Client: What is the target, and where does the binder sit?

Consultant: It is the lipoprotein LppU from Mycobacteroides, possibly just one domain. The site combines exposed strand edges with neighboring loops.

Client: The target sequence is: MKITGKSKDAALALTDCNAPDTTHRIIQRVATPNECVRDADRRYYRNTAAGEWTACLDIYWNINDCLSVTNEGTHRVACNDSAAPIRIRATKLVLGVANAQMCPVGYPHPVRQYTICTEAQGWQ

The starting design, an 87-residue minibinder, is: GYNTFKETDDYYYLELGDDDPDDPNSETIRLAMNVPKSKVSKIKNIGDLYEVIELFKELKNTTDKKERKKIISKILKLMQKIMKDLQ

The predicted pose of the binder on its target:
């Protein structure tokens, strides 16, 4: 899955999980956004003639791969792409912990009790 | 649980989050950043860090949902700017 656009104008496109531009994965398919687990990274809601539909999404982290995660969107970047405004590399998944104090940059998940640790590239 | 600031002897810990289940296309913001005090000199404008701290204090005293979203968005932009400076 990948997401384009901002907030209420965002668009969701299906991608192969192995596609190089995949940024999110569906973790739940539910009717309304409040049915998503509270620590889901994103919600994508549509109300169509077939009914309400919500994809509950997590960022698709791969260890040692870099992402640019901003309020403008999430996209894959080369870790050495100095032109990218933000380059963070996923370093580890910490199970049983919703506390990111030991991560340089972290993405805590307090309900599912895990944390993604990342390192900003160039932070030598 | 989100939206906390902690200063220790060695670092500034910043944890920002926003999840609005009533927004049908809610963008969940969850970002924790541990800024070592030894790297604070790499921040191009140290006022950005002080502004983040003041915005966390303002957020603590803000109950209006729309105003909270504005403050959280501003904190996120500043945290990302600081992260870029430290790269």
């Amino acid at each position: 899955m990948k997401i384009t656009g901002k907030s209420k104008d965002a668009a969701l496109a299906l991608t192969d999980c192995n596609a190089p531009d995949t940024t999110h994965r569906i973790i739940q398919r539910v009717a309304t956004p409040n049915e998503c687990v509270r620590d889901a990274d994103r919600r994508y809601y549509r109300n169509t003639a077939a009914g309400e539909w919500t994809a509950c999404l997590d960022i698709y982290w791969n260890i040692n791969d870099c992402l640019s995660v901003t309020n403008e969107g999430t996209h894959r970047v080369a870790c050495n792409d100095s032109a990218a405004p933000i380059r963070i590399r996923a370093t580890k998944l910490v199970l049983g912990v919703a506390n990111a104090q030991m991560c340089p940059v972290g993405y805590p998940h307090p309900v599912r009790q895990y944390t993604i640790c990342t390192e900003a590239q160039g932070w030598q | 649980g989100y939206n906390t600031f902690k200063e220790t002897d060695d670092y500034y810990y910043l944890e920002l989050g926003d999840d609005d289940p009533d927004d049908p296309n809610s963008e969940t913001i969850r970002l924790a950043m541990n800024v070592p005090k030894s790297k604070v000199s790499k921040i191009k404008n140290i006022g950005d860090l002080y502004e983040v701290i003041e915005l966390f204090k303002e957020l603590k005293n803000t109950t209006d949902k729309k105003e909270r979203k504005k403050i959280i968005s501003k904190i996120l932009k500043l945290m990302q700017k600081i992260m870029k400076d430290l790269q």

How do we judge a swap?

Consultant: Each round changes the binder and compares it with the best design so far, the reference. All structures and binding outcomes here are computed predictions, not measurements.

Client: What does Asp19Ala + Arg30Leu do?

Consultant: Loop residue Asp19 forms a salt bridge with target Arg38, while Arg30, on the third strand, hydrogen-bonds to the backbone of target Asp39 and Pro108. The modelled interaction gets weaker, with no reliable placement for the binder. Neither replacement can make those polar contacts, though their effects cannot be separated.

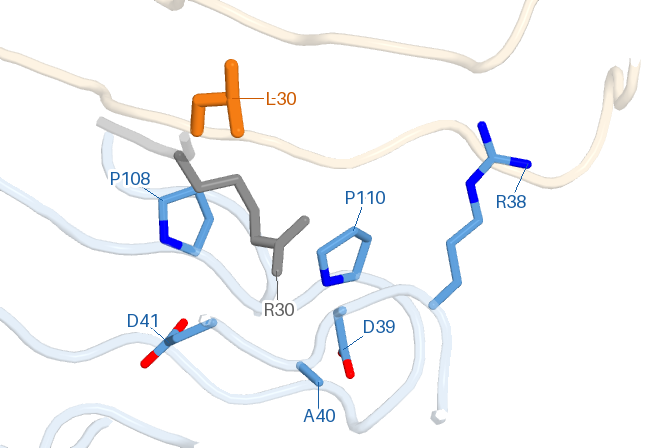
Arg30Leu overlaid near target Asp39 and Pro108, with the old side chain gray, the new one orange and target residues blue. In every panel, a dashed line is a polar contact in that particular model; only those that persist from model to model count as bonds in the text.

Client: And Asn34Ile?

Consultant: Asn34, on the same strand, hydrogen-bonds to the backbone of target Gln101 and Pro104. The swap is predicted to be neutral, so the reference stays. The binder docks differently, with Ile34 against target Val94 and Val97 and backbone-paired with Leu95. This looks like an alternative fit, so it says little about isoleucine in the original one.

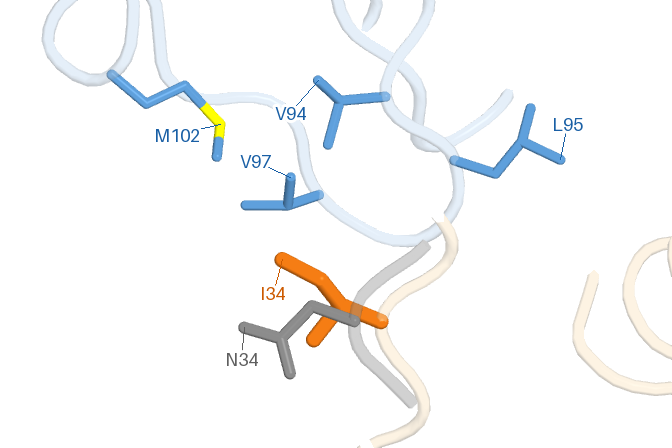
Asn34Ile overlaid near target Val94, Leu95 and Val97.

Client: What about Ser26Tyr + Ile29Leu?

Consultant: Loop residue Ser26 pairs its backbone with target Arg43; strand residue Ile29 has no consistent contact. This variant is predicted to bind more tightly and becomes the reference. Tyr26 lies against Arg43, and Leu29 reaches target Asp41, Ile59 and Tyr107. The added packing may outweigh contacts lost at binder positions 2, 19 and 24, but neither swap can claim the gain alone.

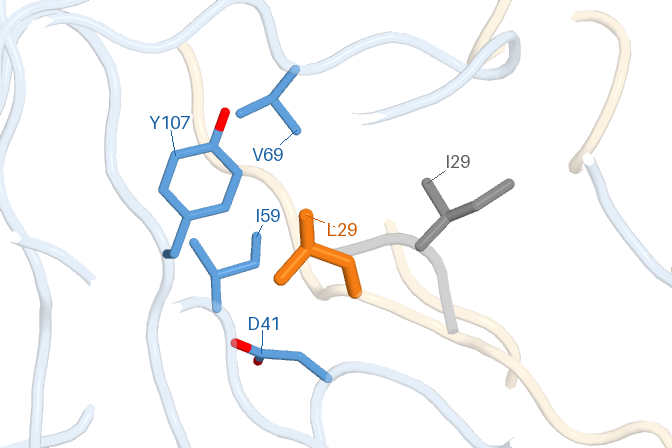
Ile29Leu with target Asp41, Ile59 and Tyr107.

Client: How does Lys6Glu fare?

Consultant: Lys6, on the binder's first strand, only grazes target Gln101. The modelled interaction gets much weaker. Yet Glu6 hydrogen-bonds to Gln101, and binder Tyr2 regains target Pro110, so the contacts leave the drop unexplained.

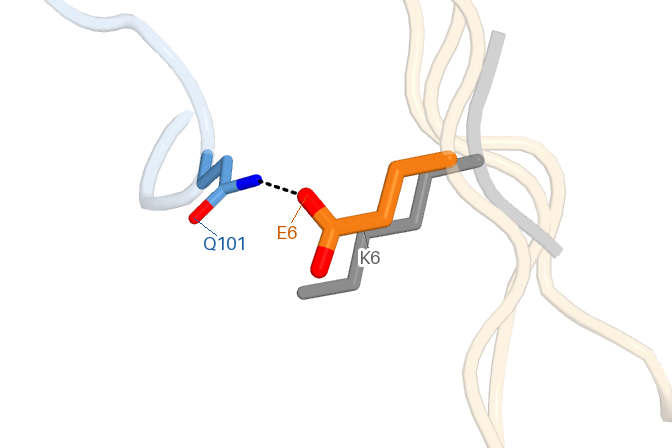
Lys6Glu with target Gln101.

Client: Suppose we make Arg30Trp + Leu86Trp.

Consultant: Arg30 now rests on target Pro108 and Pro110, and Leu86, in the third helix, brushes target Trp123. The pair is predicted to be highly damaging, leaving no dependable pose. The bulky rings may not fit, or the arginine may be missed.

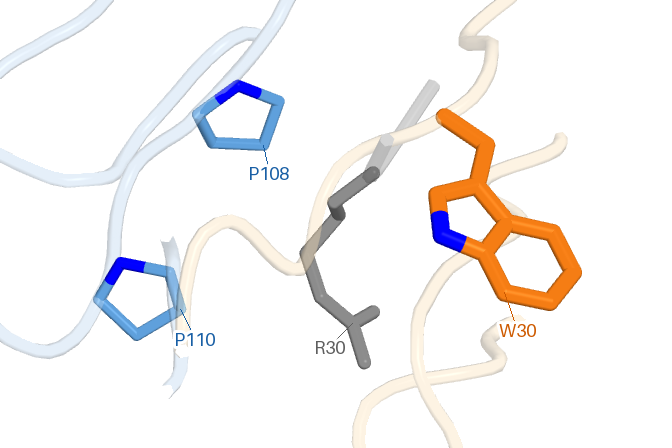
Arg30Trp overlaid near target Pro108 and Pro110.

Client: What happens with Val52Leu?

Consultant: Val52 sits in the second helix, without lasting target contact. The swap is predicted to be beneficial and joins the reference. Leu52 makes no steady contact either, but the pose shifts: binder Tyr11 hydrogen-bonds to target Gln101, Tyr13 to the Ala100 backbone, and Glu15 meets Pro108, while Leu29 loses its partners. The effect is probably indirect, perhaps through the binder's internal packing.

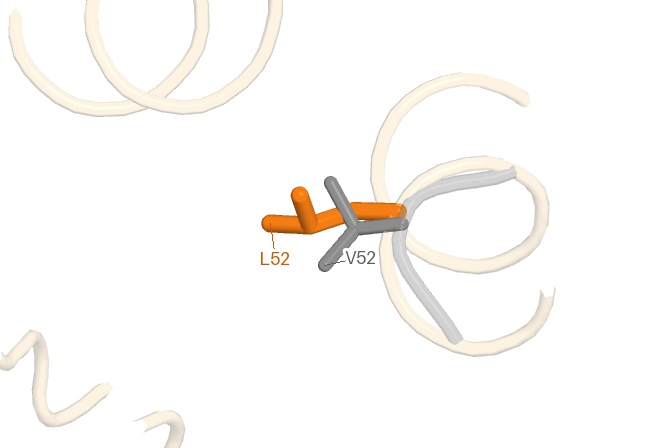
Val52Leu in overlay, with no target residue near enough to draw.

Client: And Tyr11Met + Ile72Lys?

Consultant: Tyr11, on the second strand, has that bond to target Gln101; Ile72, in the third helix, skims target Asn71. The prediction is far weaker binding, without a settled pose. Methionine lacks tyrosine's hydroxyl, and lysine puts charge at a hydrophobic position; either could matter.

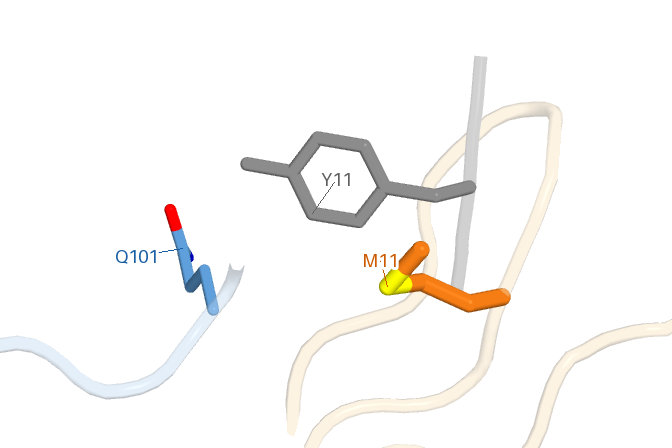
Tyr11Met with target Gln101.

Client: What does Leu31Asn do?

Consultant: Leu31, on the third strand, nestles against target Val69 and Ile86. This swap is predicted to be strongly deleterious. The binder adopts another pose, with Asn31 on target Thr70. A polar amide probably suits that hydrophobic patch poorly.

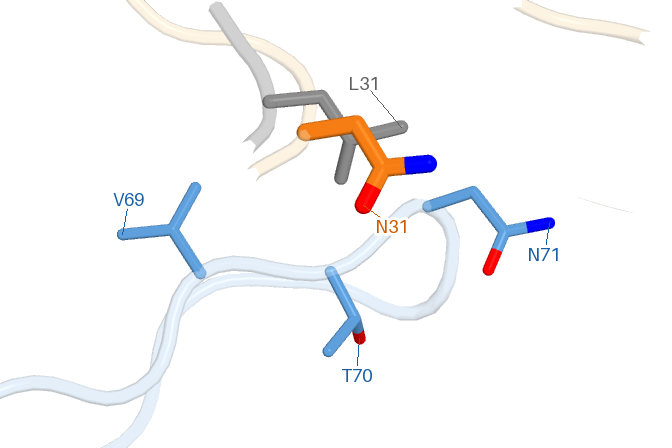
Leu31Asn overlaid near target Val69, Thr70 and Asn71.

Client: How about Ile72Thr + Met83Phe?

Consultant: Ile72 has its light touch on target Asn71, while Met83, further along the helix, fits among target Ile86, Val105, Ala120 and Trp123. The modelled interaction gets much weaker. The pose shifts, neither new residue holds a contact, and binder Tyr11, Tyr13 and Glu15 lose interactions. A rigid ring may fit worse than flexible methionine, though Thr72 could contribute.

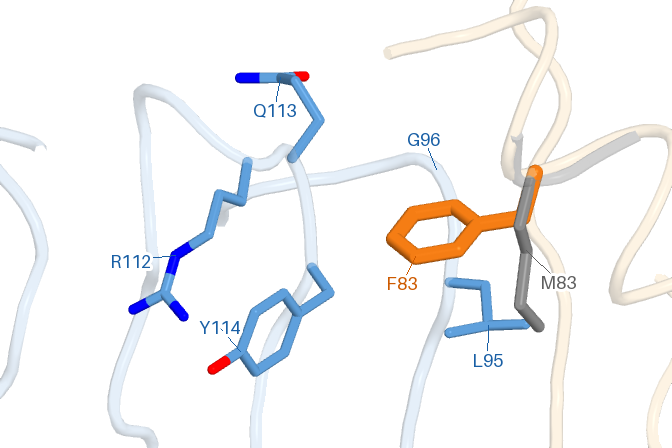
Met83Phe overlaid near target Leu95, Arg112 and Tyr114.

Client: And Ala32Glu + Met83Trp?

Consultant: Ala32, on the third strand, pairs its backbone with target Gly106 and touches Pro108; Met83 occupies the hydrophobic cluster just described. Together the swaps are predicted to be severely damaging, and no trustworthy pose emerges. Both add bulk at close contacts, so crowding is plausible at either.

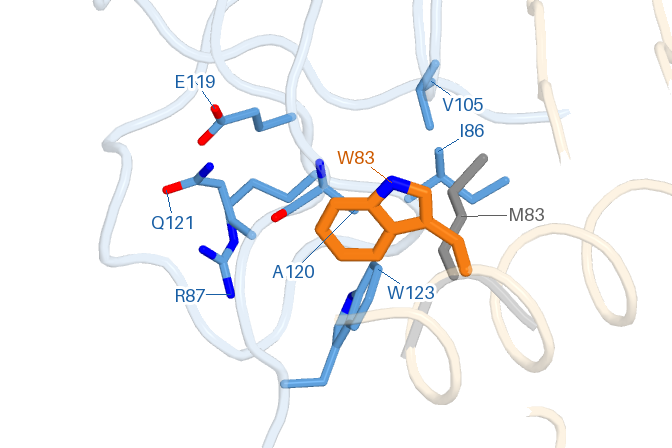
Met83Trp overlaid near target Ile86, Val105, Ala120 and Trp123.

Client: What of Ile72Thr + Gln80Met?

Consultant: Ile72 is at the fringe of target Asn71, and its helix neighbor Gln80 lies on target Pro85, Ile86 and Trp123. The variant is predicted to bind far more weakly. Thr72 touches Asn71, and Met80 contacts target Ile86, Ile88, Ala120 and Trp123. However, binder Leu31 and Met83 lose Ile86, and Leu76 loses Asn71. Met80 may displace its neighbors, but Thr72 is again a possible cause.

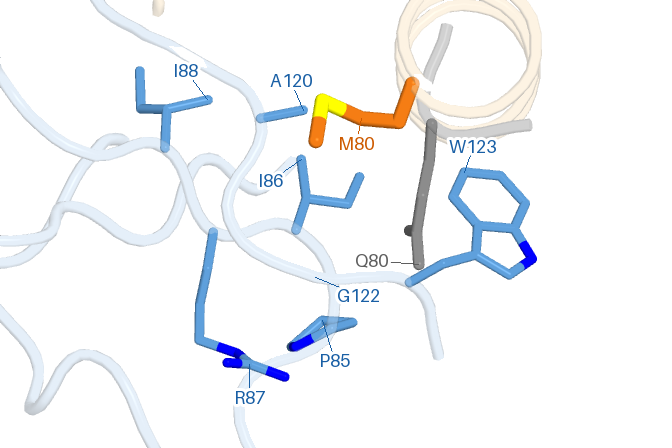
Gln80Met with target Ile86, Ile88, Ala120 and Trp123.

Client: What does Asn34Phe give?

Consultant: Asn34 still bonds to the backbone of target Gln101 and Pro104. The modelled interaction gets far weaker, and the binder's position becomes uncertain. Neither phenylalanine nor isoleucine retains the original docking, suggesting that it depends on a small polar side chain here.

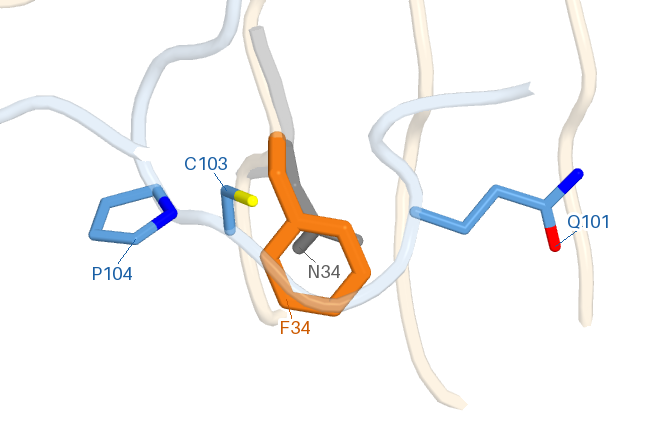
Asn34Phe overlaid near target Gln101, Cys103 and Pro104.

Client: And Ala32Phe?

Consultant: Ala32 sits against target Gly106 and Pro108. The swap is predicted to be very deleterious. Phe32 keeps the backbone pairing and adds target Ala100, Cys103, Val105 and Thr115, but binder Tyr13 loses Ala100 and Gln80 loses Trp123. The ring seems to take space Tyr13 needs, so extra contacts can come at a neighbor's expense.

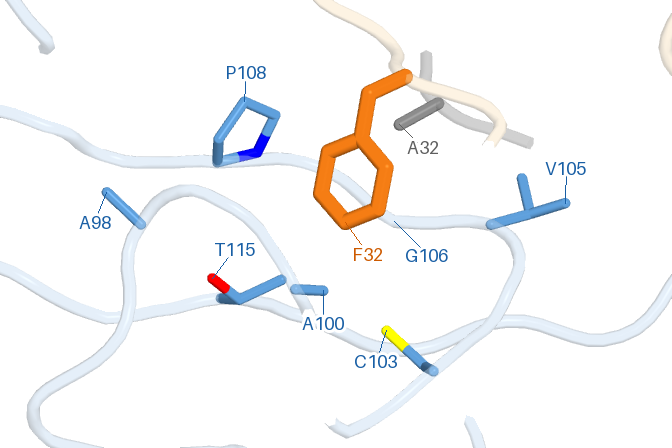
Ala32Phe with target Ala100, Cys103, Gly106 and Pro108.

Client: How does Tyr26Phe + Leu76Pro fare?

Consultant: Tyr26 stacks against and hydrogen-bonds to target Arg43. Leu76, in the third helix, covers target Thr70, Asn71 and Ile86. Much weaker binding is predicted, with no convincing pose. Proline tends to disrupt helices, making it the likelier cause, although the lost tyrosine hydroxyl is not tested separately.

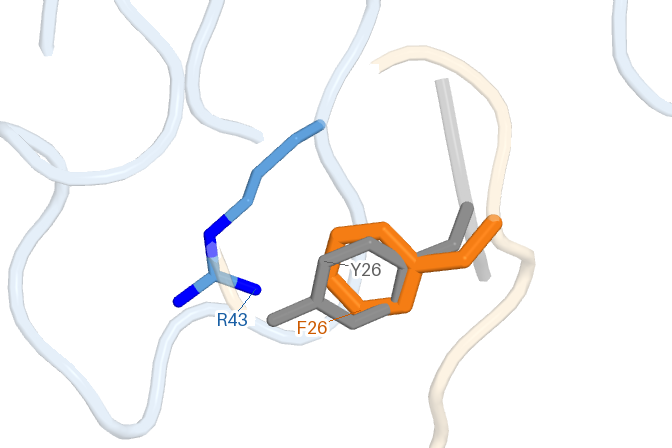
Tyr26Phe with target Arg43.

Client: What about Leu76Asp?

Consultant: This replaces the same leucine on target Thr70, Asn71 and Ile86. It is predicted to be highly damaging. The pose shifts and Asp76 forms a salt bridge with the target's Lys6, while binder Tyr11, Glu15 and Asp23 lose contacts. That charge pair apparently cannot replace leucine's hydrophobic packing.

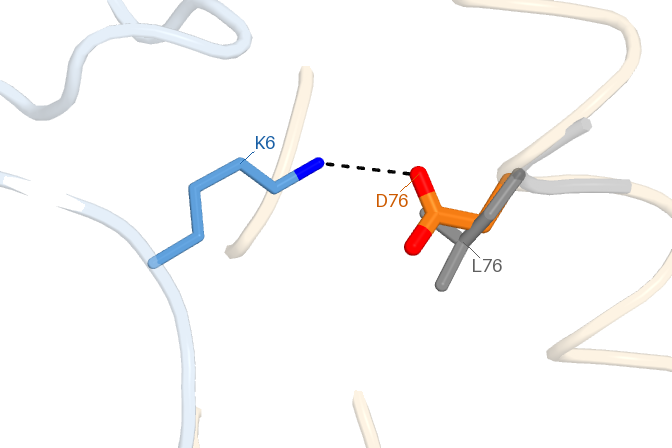
Leu76Asp overlaid near target Lys6.

Client: And Lys6Glu + Tyr26Trp?

Consultant: Binder Lys6 hardly reaches target Gln101, and Tyr26 leans on and bonds to target Arg43. The modelled interaction gets stronger, making this the reference. Glu6 hydrogen-bonds to Gln101, while Trp26 keeps the backbone pairing and spans target Arg43 and Pro33. Binder Thr28 gains a bond to Arg43, and Ile72 settles on target Asn71. The broader ring plausibly helps, since Lys6Glu alone is predicted to be very damaging. But that round predates Val52Leu, so the credit remains uncertain.

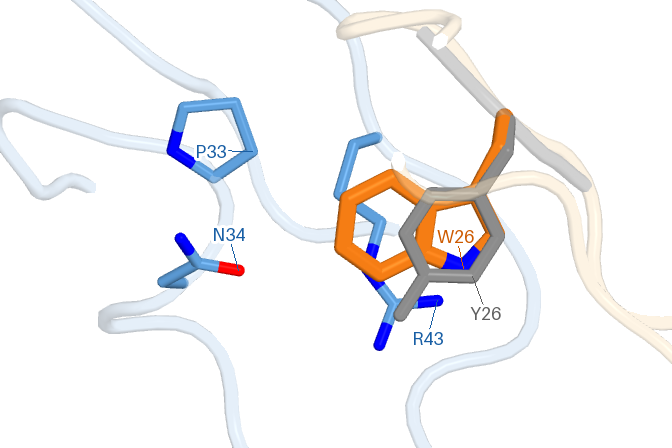
Tyr26Trp with target Pro33, Asn34 and Arg43.

Client: What happens with Asn25Gln?

Consultant: Loop residue Asn25 touches target Ser7 and Tyr45, bonding to the latter's backbone. The variant is predicted to bind more weakly. Gln25 keeps those contacts and adds target Lys8 and Tyr44. Elsewhere, binder Gln80 gains a bond to target Pro85 and Lys69 loses one to Asn71. The longer side chain may nudge the binder, but the contacts offer no clear explanation.

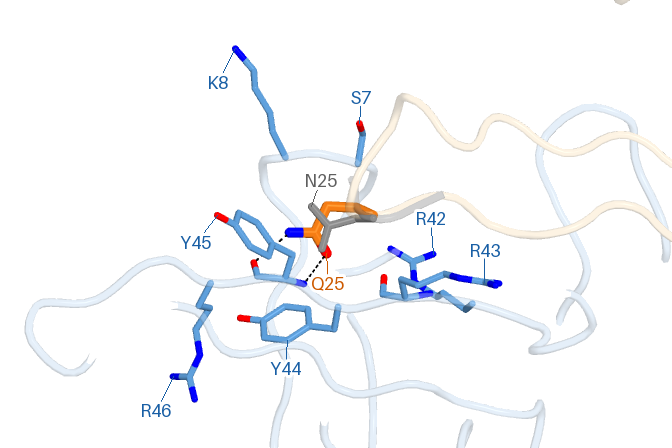
Asn25Gln with target Ser7, Lys8, Tyr44 and Tyr45.

Client: And Gln80Arg?

Consultant: Gln80 rests on target Pro85, Ile86 and Trp123. The swap is predicted to be strongly deleterious. Arg80 retains these partners and bonds to the Pro85 backbone, but binder Thr28 and Lys69 lose bonds to target Arg43 and Asn71. As with methionine, a different side chain here may unsettle contacts elsewhere.

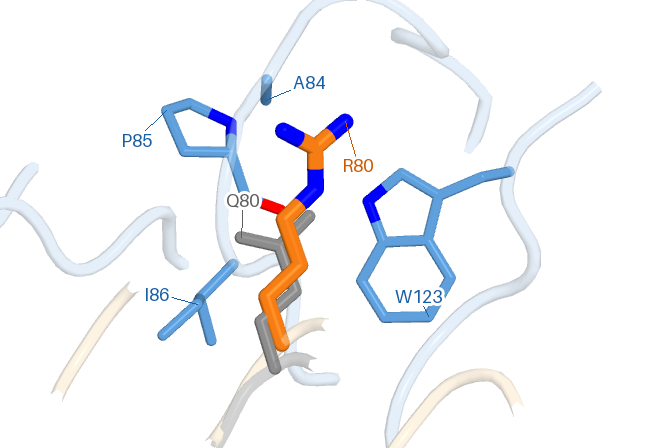
Gln80Arg with target Pro85, Ile86 and Trp123.

Client: Which design comes out best overall?

Consultant: The one carrying Lys6Glu + Ser26Trp + Ile29Leu + Val52Leu relative to the start. It is predicted to bind far more tightly, with a confidently modelled interface.

Its sequence is: GYNTFEETDDYYYLELGDDDPDDPNWETLRLAMNVPKSKVSKIKNIGDLYELIELFKELKNTTDKKERKKIISKILKLMQKIMKDLQ

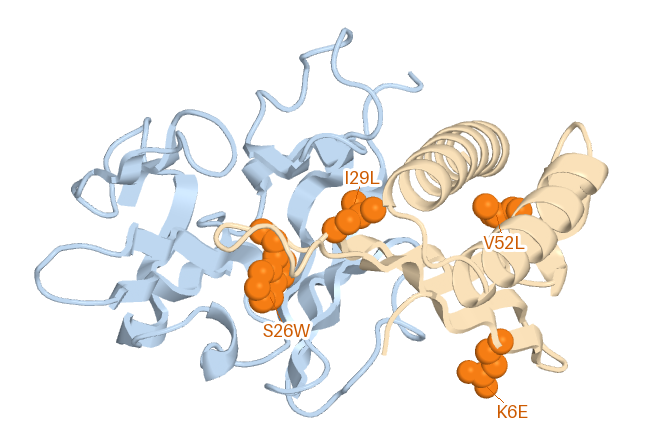
The final complex, with the target pale blue, the binder pale orange and side chains that differ from the start as orange spheres.

Client: So what does this target want from a binder?

Consultant: The predictions favor backbone pairing along its exposed edges: binder positions 26 and 28 with target Arg43 and Asp41, and 32 and 34 with Gly106 and Pro104. Around these, they favor a broad aromatic at 26, a small residue at 32, and asparagine at 25 and 34. The best design also keeps Glu27 and Arg30 in salt bridges with target Arg42 and Asp41, and Tyr13 against Ala100.

Target Ile86 and its surroundings appear to need hydrophobic, nonaromatic partners, namely binder Leu31, Leu76 and Met83, with Gln80 alongside. Leucine at 52 is favored, apparently indirectly.

The predictions argue against polar or charged replacements at 31 and 76, bulk at 32 and 34, and longer side chains at 25 and 80. Rings at 83, proline at 76 and replacing Arg30 or Ile72 also look risky, though these appear only in paired swaps. Above all, they favor new contacts that leave the existing fit intact.